# Tracing changes in a minibinder against an ESX-1 secretion-associated protein

The target is an ESX-1 secretion-associated protein from Actinomycetes.

Target sequence: MAHTGKEFGTDLYGLKQVANSDLPTVSAAYDSAVDKCASARDGVSGISGVPEQFVAEGGAVADKYQRAHDSVIGLLRKTRENLDETAEALNQAADQYAEDDRAAAARLQQLLDDRGTPKPE

Starting binder sequence: MIFIERRLQSALRQNQDFFKELLAVAKDGGASDDFAEAVKEANKANNKAMAKLLKKLRRIEPKIEKRKKKKKKS

This is the structural model for those sequences.
């Protein structure tokens, strides 16, 4: 009935809120973590007179420190990529569900018209 | 939408696994206080967003299953 479809359309709009607002907010938090990690990594290499424990064993300790940070940066970027893919899948899912339910599609479109497509701040 | 929902659930699990690995590596590597705090804030935001997403999916799931059975019978 029309009320059931309207409720479903509101649910689909909620999915778009997660995809286009909440997940990008998390993505931004990971970008900040990448920046902090890169600064910590570069702080070691940018220090004049690298601490003696980092040059011991032919610089192997400093190399391990940098590789650990590079690995963390890679994981952070991979997590952000996965969040972006999740957001894309959610948008596709919402659109597909709306295509199969005219009342839901009408309600979803009304919410998009009235409130705008959700976006990150 | 078994295919799309399975992809979403897999992505959510993969995000949690990546974060656990990330936190372990950061703590083992002697992370700065600024970096450690940024990772904790990202995890908090991630957990909030995933909880919100799962709640919405669980509310929608029975409605999707109902519609899938109708489509299959056509």
């Amino acid at each position: 009935m029309a009320h059931t479809g309207k409720e479903f359309g509101t649910d689909l709009y909620g999915l778009k809120q997660v995809a286009n607002s909440d997940l990008p907010t998390v993505s931004a938090a990971y970008d900040s973590a990448v920046d902090k990690c890169a600064s910590a990594r570069d702080g070691v290499s940018g220090i004049s007179g690298v601490p003696e424990q980092f040059v011991a064993e032919g610089g192997a300790v400093a190399d391990k420190y940098q590789r650990a940070h590079d690995s963390v940066i890679g994981l952070l970027r991979k997590t952000r990529e996965n969040l972006d893919e999740t957001a894309e899948a959610l948008n596709q899912a919402a659109d597909q569900y709306a295509e199969d339910d005219r009342a839901a599609a009408a309600r979803l479109q009304q919410l998009l018209d009235d409130r705008g497509t959700p976006k990150p701040e | 939408m078994i295919f799309i929902e399975r992809r979403l659930q897999s992505a959510l699990r993969q995000n949690q696994d990546f974060f656990k690995e990330l936190l372990a590596v950061a703590k083992d590597g002697g992370a700065s206080d600024d970096f450690a705090e940024a990772v904790k804030e990202a995890n908090k935001a991630n957990n909030k967003a995933m909880a919100k997403l799962l709640k919405k999916l669980r509310r929608i799931e029975p409605k999707i299953e109902k519609r899938k059975k109708k489509k299959k019978k056509s």

All structures and outcomes here are computed predictions, and none has been measured in the laboratory.

## 1. V39A + L57Q

In the binder's second helix, V39 has no stable partner and L57 grazes target L15. What does V39A + L57Q do?

Prediction: The effect is neutral, so the starting binder remains the parent sequence. A39 brushes target A33, while Q57 loses touch with target L15. Binder L53 also loses its contacts, but gains elsewhere, including binder L8 against target L23, may compensate.

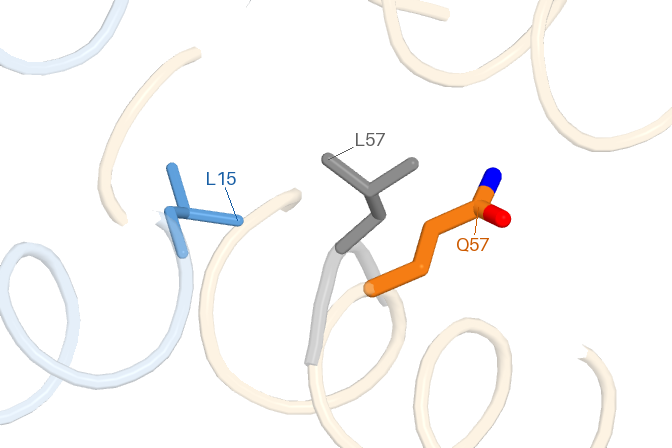
Binder change L57Q beside target L15, with the old side chain in gray, the new one in orange and target residues in blue. Dashes in these pictures mark polar contacts in a single prediction; the description keeps to bonds found in a majority of the models.

## 2. I4V + N15Q

In the first helix, binder I4 lightly touches target A89, A93 and Q96, and binder N15 skims target T79, N82 and L83. How does I4V + N15Q fare?

Prediction: Little changes, and the parent sequence stays. V4 has no lasting contact, and Q15 only grazes target Y30 and T79. These conservative changes probably disturb only marginal contacts.

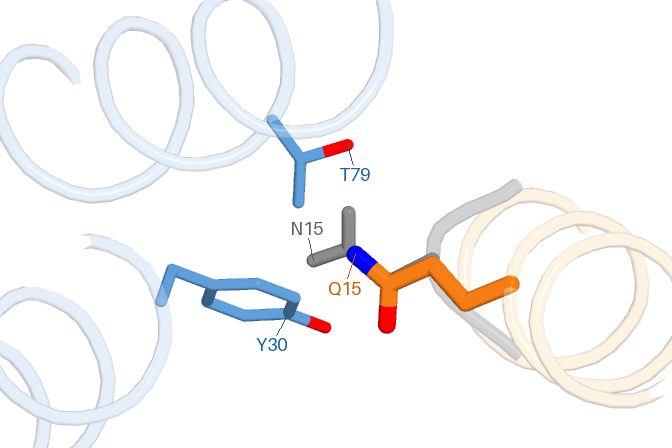
N15Q near target Y30 and T79, with the old binder overlaid on the new pose.

## 3. N15V + R59H

Binder N15 lies loosely against target T79, N82 and L83, while R59, in the binder's second helix, forms a salt bridge with target D11. What follows from N15V + R59H?

Prediction: This mutant is level with the parent sequence and is not kept. V15 just reaches target T79, and H59 brushes target D11 without the bridge. That ion pair appears dispensable, perhaps because binder K63 also pairs with D11.

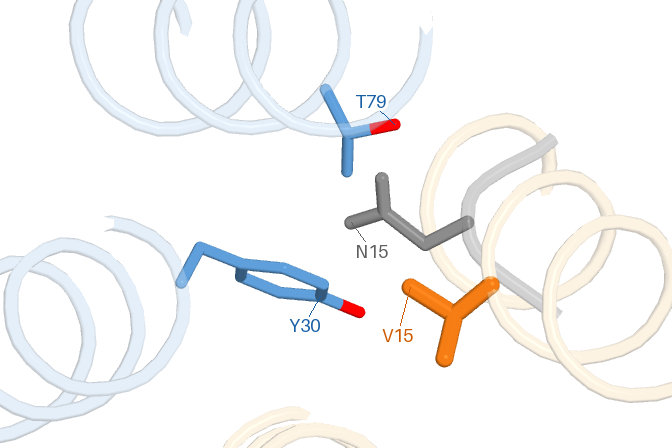
N15V near target Y30 and T79, with the old binder superimposed on the new pose.

## 4. A31L + A49L

Binder A31, in the loop between the helices, has no steady contact, and A49, in the second helix, only skims target D22, L23 and V26. What happens with A31L + A49L?

Prediction: The effect is strongly positive, and this mutant becomes the parent sequence. L49 now rests firmly against those same target residues, and L31 lightly meets target H69 and V72. Binder R7 also gains a salt bridge to target E88. Leucine plausibly fills hydrophobic space that alanine leaves empty, though the two changes share the credit.

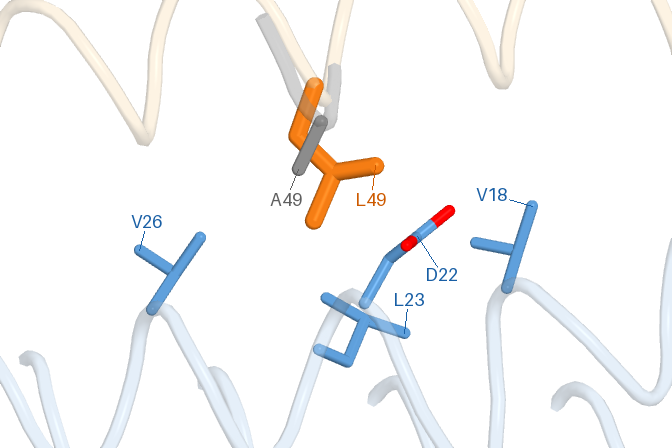
A49L among target V18, D22, L23 and V26.

## 5. E21D + L31S

Binder E21, in the first helix, leans on target L75, and the binder's loop residue L31 grazes target H69 and V72. How does E21D + L31S compare?

Prediction: A negative effect leaves the parent sequence in place. D21 loses target L75, and S31 keeps only a faint contact with target H69. Binder R7 also loses its salt bridges to target E85 and E88. Both new side chains are shorter and probably cover less of the target's nonpolar surface.

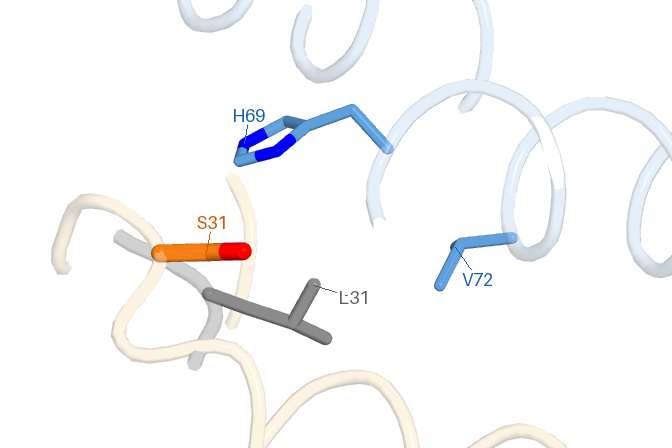
L31S beside target H69 and V72.

## 6. L53D + I60Y

Along the second helix, binder L53 sits against target V18 and L90, and binder I60 against target F8, D11 and L15. What is the effect of L53D + I60Y?

Prediction: It is strongly negative, and the mutant is discarded. The complex cannot be modelled reliably, so there are no new contacts to read. Aspartate would bury a charge among hydrophobic residues, and tyrosine may be too bulky for isoleucine's place. Either could be responsible.

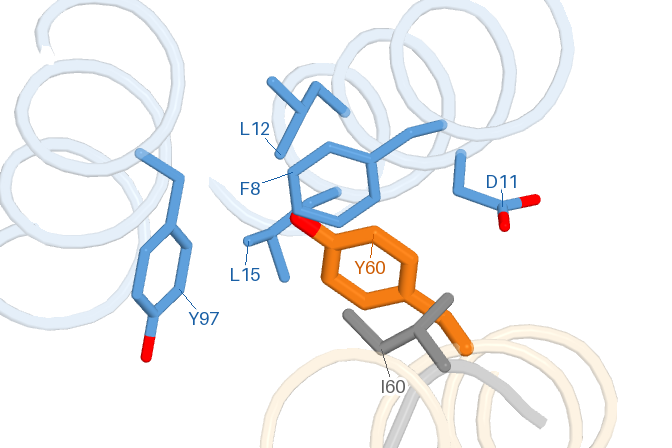
I60Y with target F8, D11, L12, L15 and Y97.

## 7. I4L + L57V

In the parent sequence, binder I4 grazes target Y97, and binder L57 now rests on target L15. Where does I4L + L57V lead?

Prediction: The effect is negative, so neither change is kept. L4 settles against target L90, but V57 hardly reaches target L15, and binder R7 loses its salt bridges. Those losses may outweigh the new packing, and valine is also less suited to a helix than leucine.

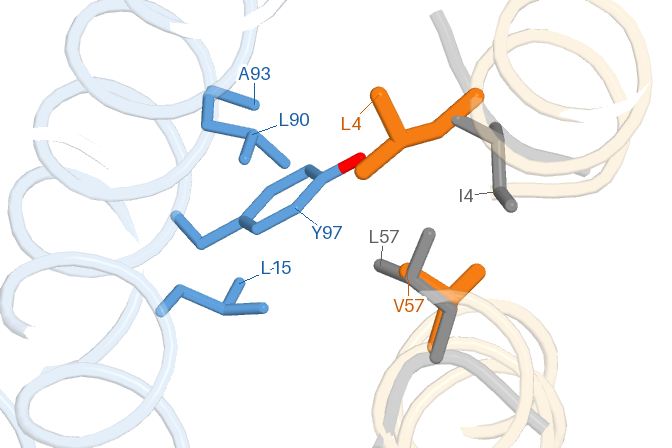
I4L + L57V with target L15, L90, A93 and Y97.

## 8. R7V + I64Y

Binder R7, in the first helix, pairs with target E85 and E88, touches A89 and hydrogen-bonds to Q92. Binder I64, late in the second helix, lies against target F8 and Y97. What does R7V + I64Y bring?

Prediction: The parent sequence stays, as the effect is negative. V7 merely brushes target T86, while Y64 keeps the aromatic partners and adds a hydrogen bond to target D100. The cost could come from losing arginine's polar contacts or from accommodating the larger ring.

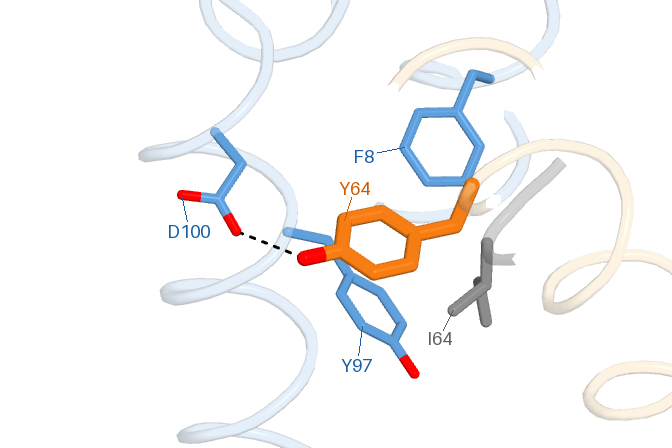
I64Y beside target F8, Y97 and D100.

## 9. V25I + N46E

Binder V25, in the first helix, touches target V72. Binder N46, in the second, lies against target V26 and Y30 and hydrogen-bonds to the latter. How does V25I + N46E fare?

Prediction: The effect is positive, making this the new parent sequence. I25 spreads across target A68, S71 and V72. E46 keeps target V26 and the bond to Y30, and also reaches target L83. Each side chain is a little longer, which may improve the fit, but their contributions cannot be separated.

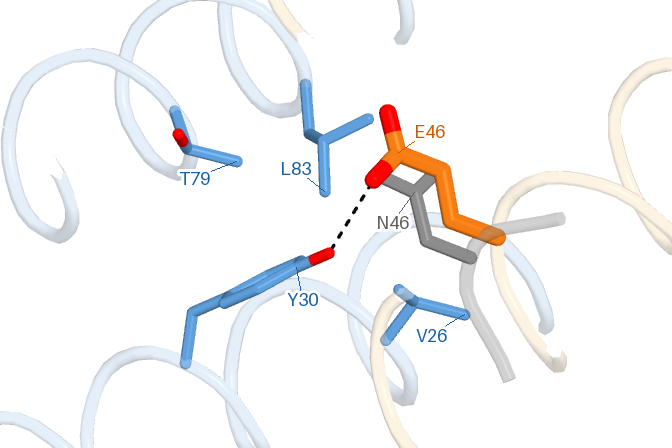
N46E among target V26, Y30, T79 and L83.

## 10. R7M + L57A

Binder R7 now rests only on target A89, and binder L57 still meets target L15. What follows from R7M + L57A?

Prediction: This pair has a negative effect and is dropped. M7 contacts target A89 and L90, whereas A57 loses its hold on the target. Uncovering target L15 is a plausible cost, as in mutant 7. The neutral mutant 1 also replaces binder L57, but in a background where that contact is only faint.

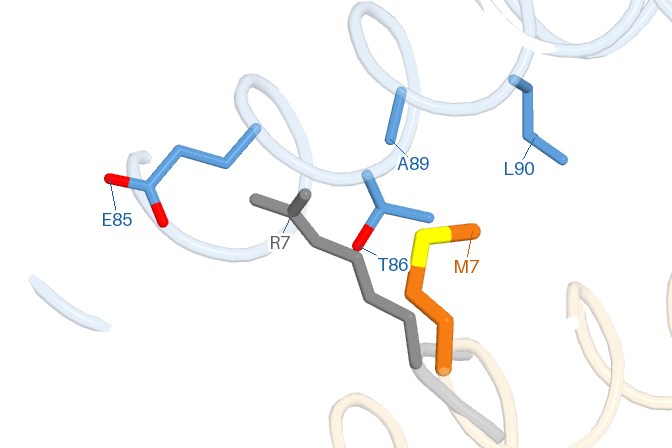
R7M near target E85, T86, A89 and L90.

## 11. R7N + F35I

Binder R7 touches target A89, and F35, early in the binder's second helix, nestles among target A33, C37, V72 and L76. What does R7N + F35I do?

Prediction: There is no appreciable effect, and the parent sequence stands. N7 has no stable partner, and I35 lies against target K36 and C37. A new salt bridge between binder D34 and target K36 may help offset the loss of the ring.

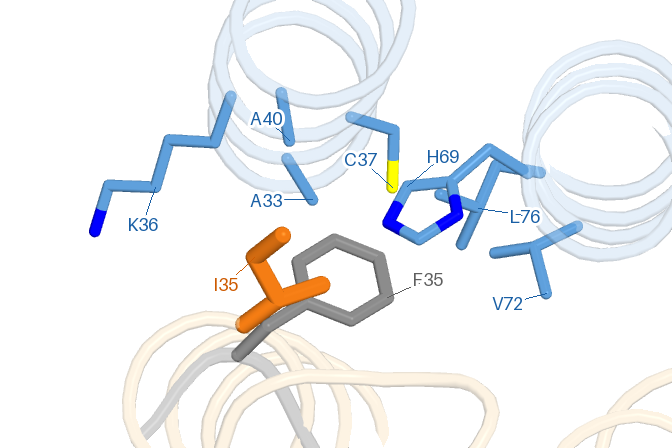
F35I with nearby target residues, including A33, K36, C37, V72 and L76.

## 12. R7L + I64V

With binder R7 against target A89 and binder I64 against target F8 and Y97, how does R7L + I64V compare?

Prediction: The effect is negative, and the mutant is set aside. L7 only skims target A89, while V64 keeps the same partners, so the contacts explain little. Since mutant 11 tolerates losing R7, a looser fit of valine against the aromatic rings is one possibility.

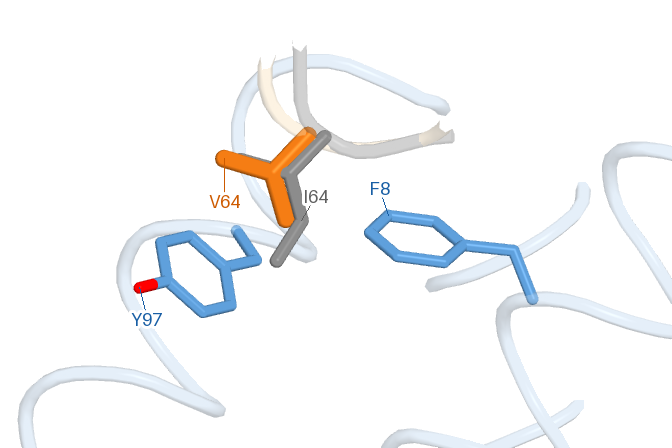
I64V beside target F8 and Y97.

## 13. Q14E + K63Y

Binder Q14, in the first helix, hydrogen-bonds to target N82. Binder K63, in the second, touches target F8 and forms a salt bridge with target D11. What happens with Q14E + K63Y?

Prediction: The effect is neutral, and nothing is carried forward. E14 preserves the hydrogen bond, and Y63 lies against target H3 and F8. The added packing may balance the lost salt bridges, including that from binder R67 to target D101.

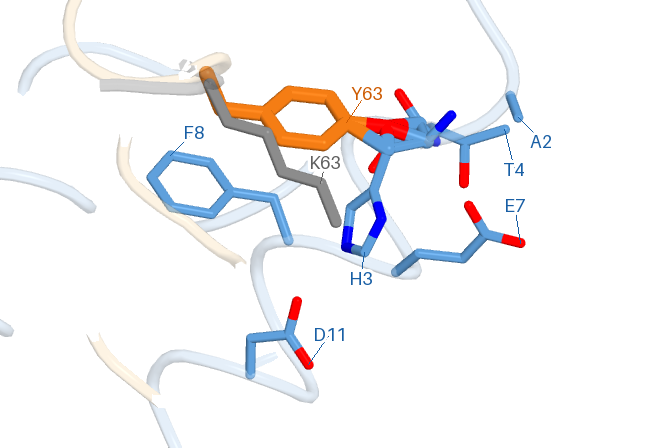
K63Y with nearby target residues, including H3, E7, F8 and D11.

## 14. M1S + K66R

Neither binder M1, at the start of the chain, nor binder K66, late in the second helix, has a steady target partner. What is the effect of M1S + K66R?

Prediction: It is negligible, so the parent sequence is retained. S1 and R66 make no lasting contact either, which suggests that both positions lie outside the working interface.

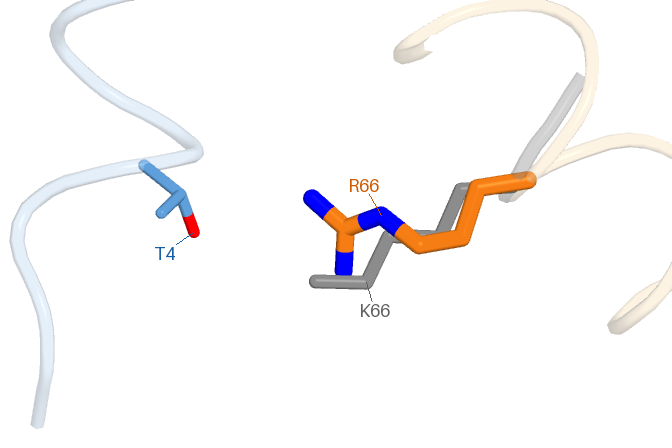
K66R near target T4.

## 15. R7N + F18Q

In the first helix, binder R7 meets target A89, and binder F18 lies across target L75 and K78. Where does R7N + F18Q lead?

Prediction: A strongly negative effect rules this mutant out. N7 leaves the interface, Q18 retains only target L75, and binder I4 loses target A89 and L90. Because R7N also appears in the neutral mutant 11, F18Q is the likelier cause. A polar amide probably substitutes poorly for a ring against leucine and the carbon chain of lysine.

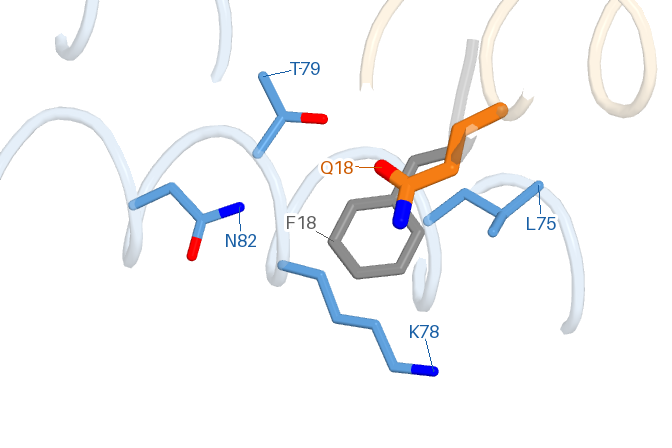
F18Q among target L75, K78, T79 and N82.

## 16. R7Y + A11N

Binder R7 rests on target A89, and binder A11, one helical turn along, grazes target N82 and T86. What does R7Y + A11N bring?

Prediction: The effect is neutral, leaving the parent sequence unchanged. Y7 keeps target A89, while N11 contacts target N82 and hydrogen-bonds to target T86. The new bond may only repay the cost of stripping water from these polar groups.

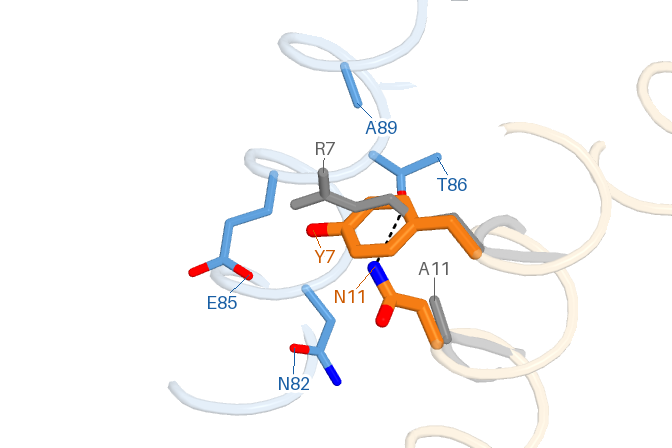
R7Y + A11N with target N82, E85, T86 and A89.

## 17. E46S + R67K

Binder E46 touches target V26 and L83 and hydrogen-bonds to target Y30. Binder R67, late in the second helix, lies on target F8 and pairs with target D101. How does E46S + R67K fare?

Prediction: The effect is strongly negative, and the parent sequence stays. S46 touches only target Y30, without the hydrogen bond, whereas K67 keeps target F8 and the salt bridge. Binder N15 also loses its hydrogen bonds to target T79 and N82. Serine's short reach seems the likelier cause, though neither change is tested alone.

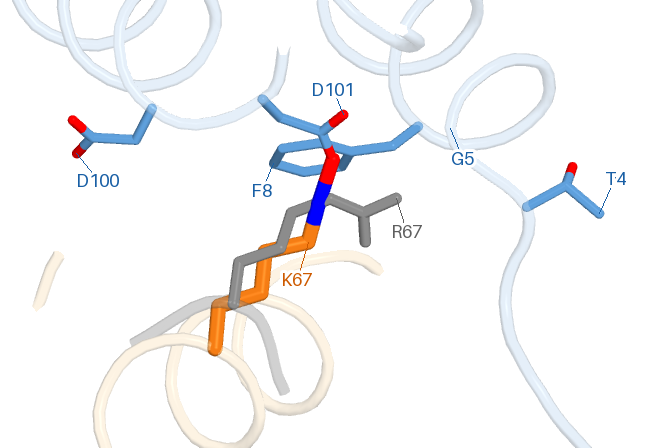
R67K near target T4, G5, F8, D100 and D101.

## What the predictions favor

The best design overall is mutant 9, which carries V25I + A31L + N46E + A49L. Its predicted effect relative to the start is strongly positive, and its interface is modelled with confidence.

Final binder sequence: MIFIERRLQSALRQNQDFFKELLAIAKDGGLSDDFAEAVKEANKAENKLMAKLLKKLRRIEPKIEKRKKKKKKS

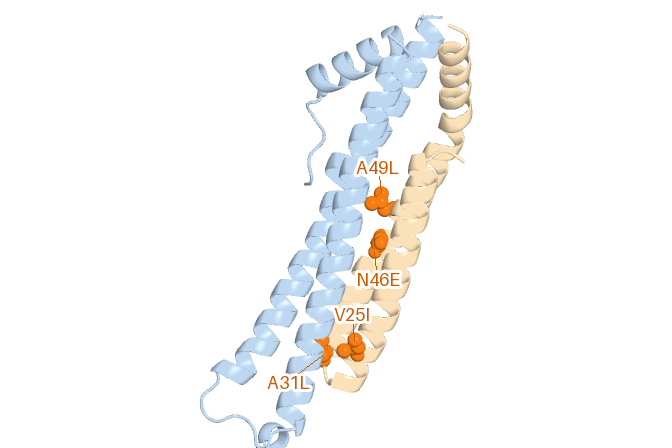
The whole final complex, with the target in pale blue, the binder in pale orange and side chains that differ from the start as orange spheres.

The predictions favor a long hydrophobic face built from both binder helices and their connecting loop. Leucines at binder positions 31 and 49 are favored together, the first near target A68, H69 and V72, the second against target D22 and L23. Binder I25, beside target V72, is likewise favored together with binder E46, which can both hydrogen-bond to target Y30 and reach target L83.

Several original binder residues also seem worth keeping, although the evidence comes from paired changes: aromatic F18 against target L75 and K78, L53 against target V18 and L90, and the large aliphatic side chains of L57, I60 and I64 along target L15, F8 and Y97. Binder positions 1, 7, 11, 14, 15, 35, 59, 63 and 66 are among those that accept at least one replacement with little predicted effect, and individual salt bridges often appear expendable.

The predictions disfavor mutants that shorten well-seated side chains, put polar or charged groups at binder positions 18 or 53, or place tyrosine at 60 or 64. An extra hydrogen bond is no guarantee of a gain, and what this target appears to reward is a side chain sized to cover the nonpolar surface opposite it.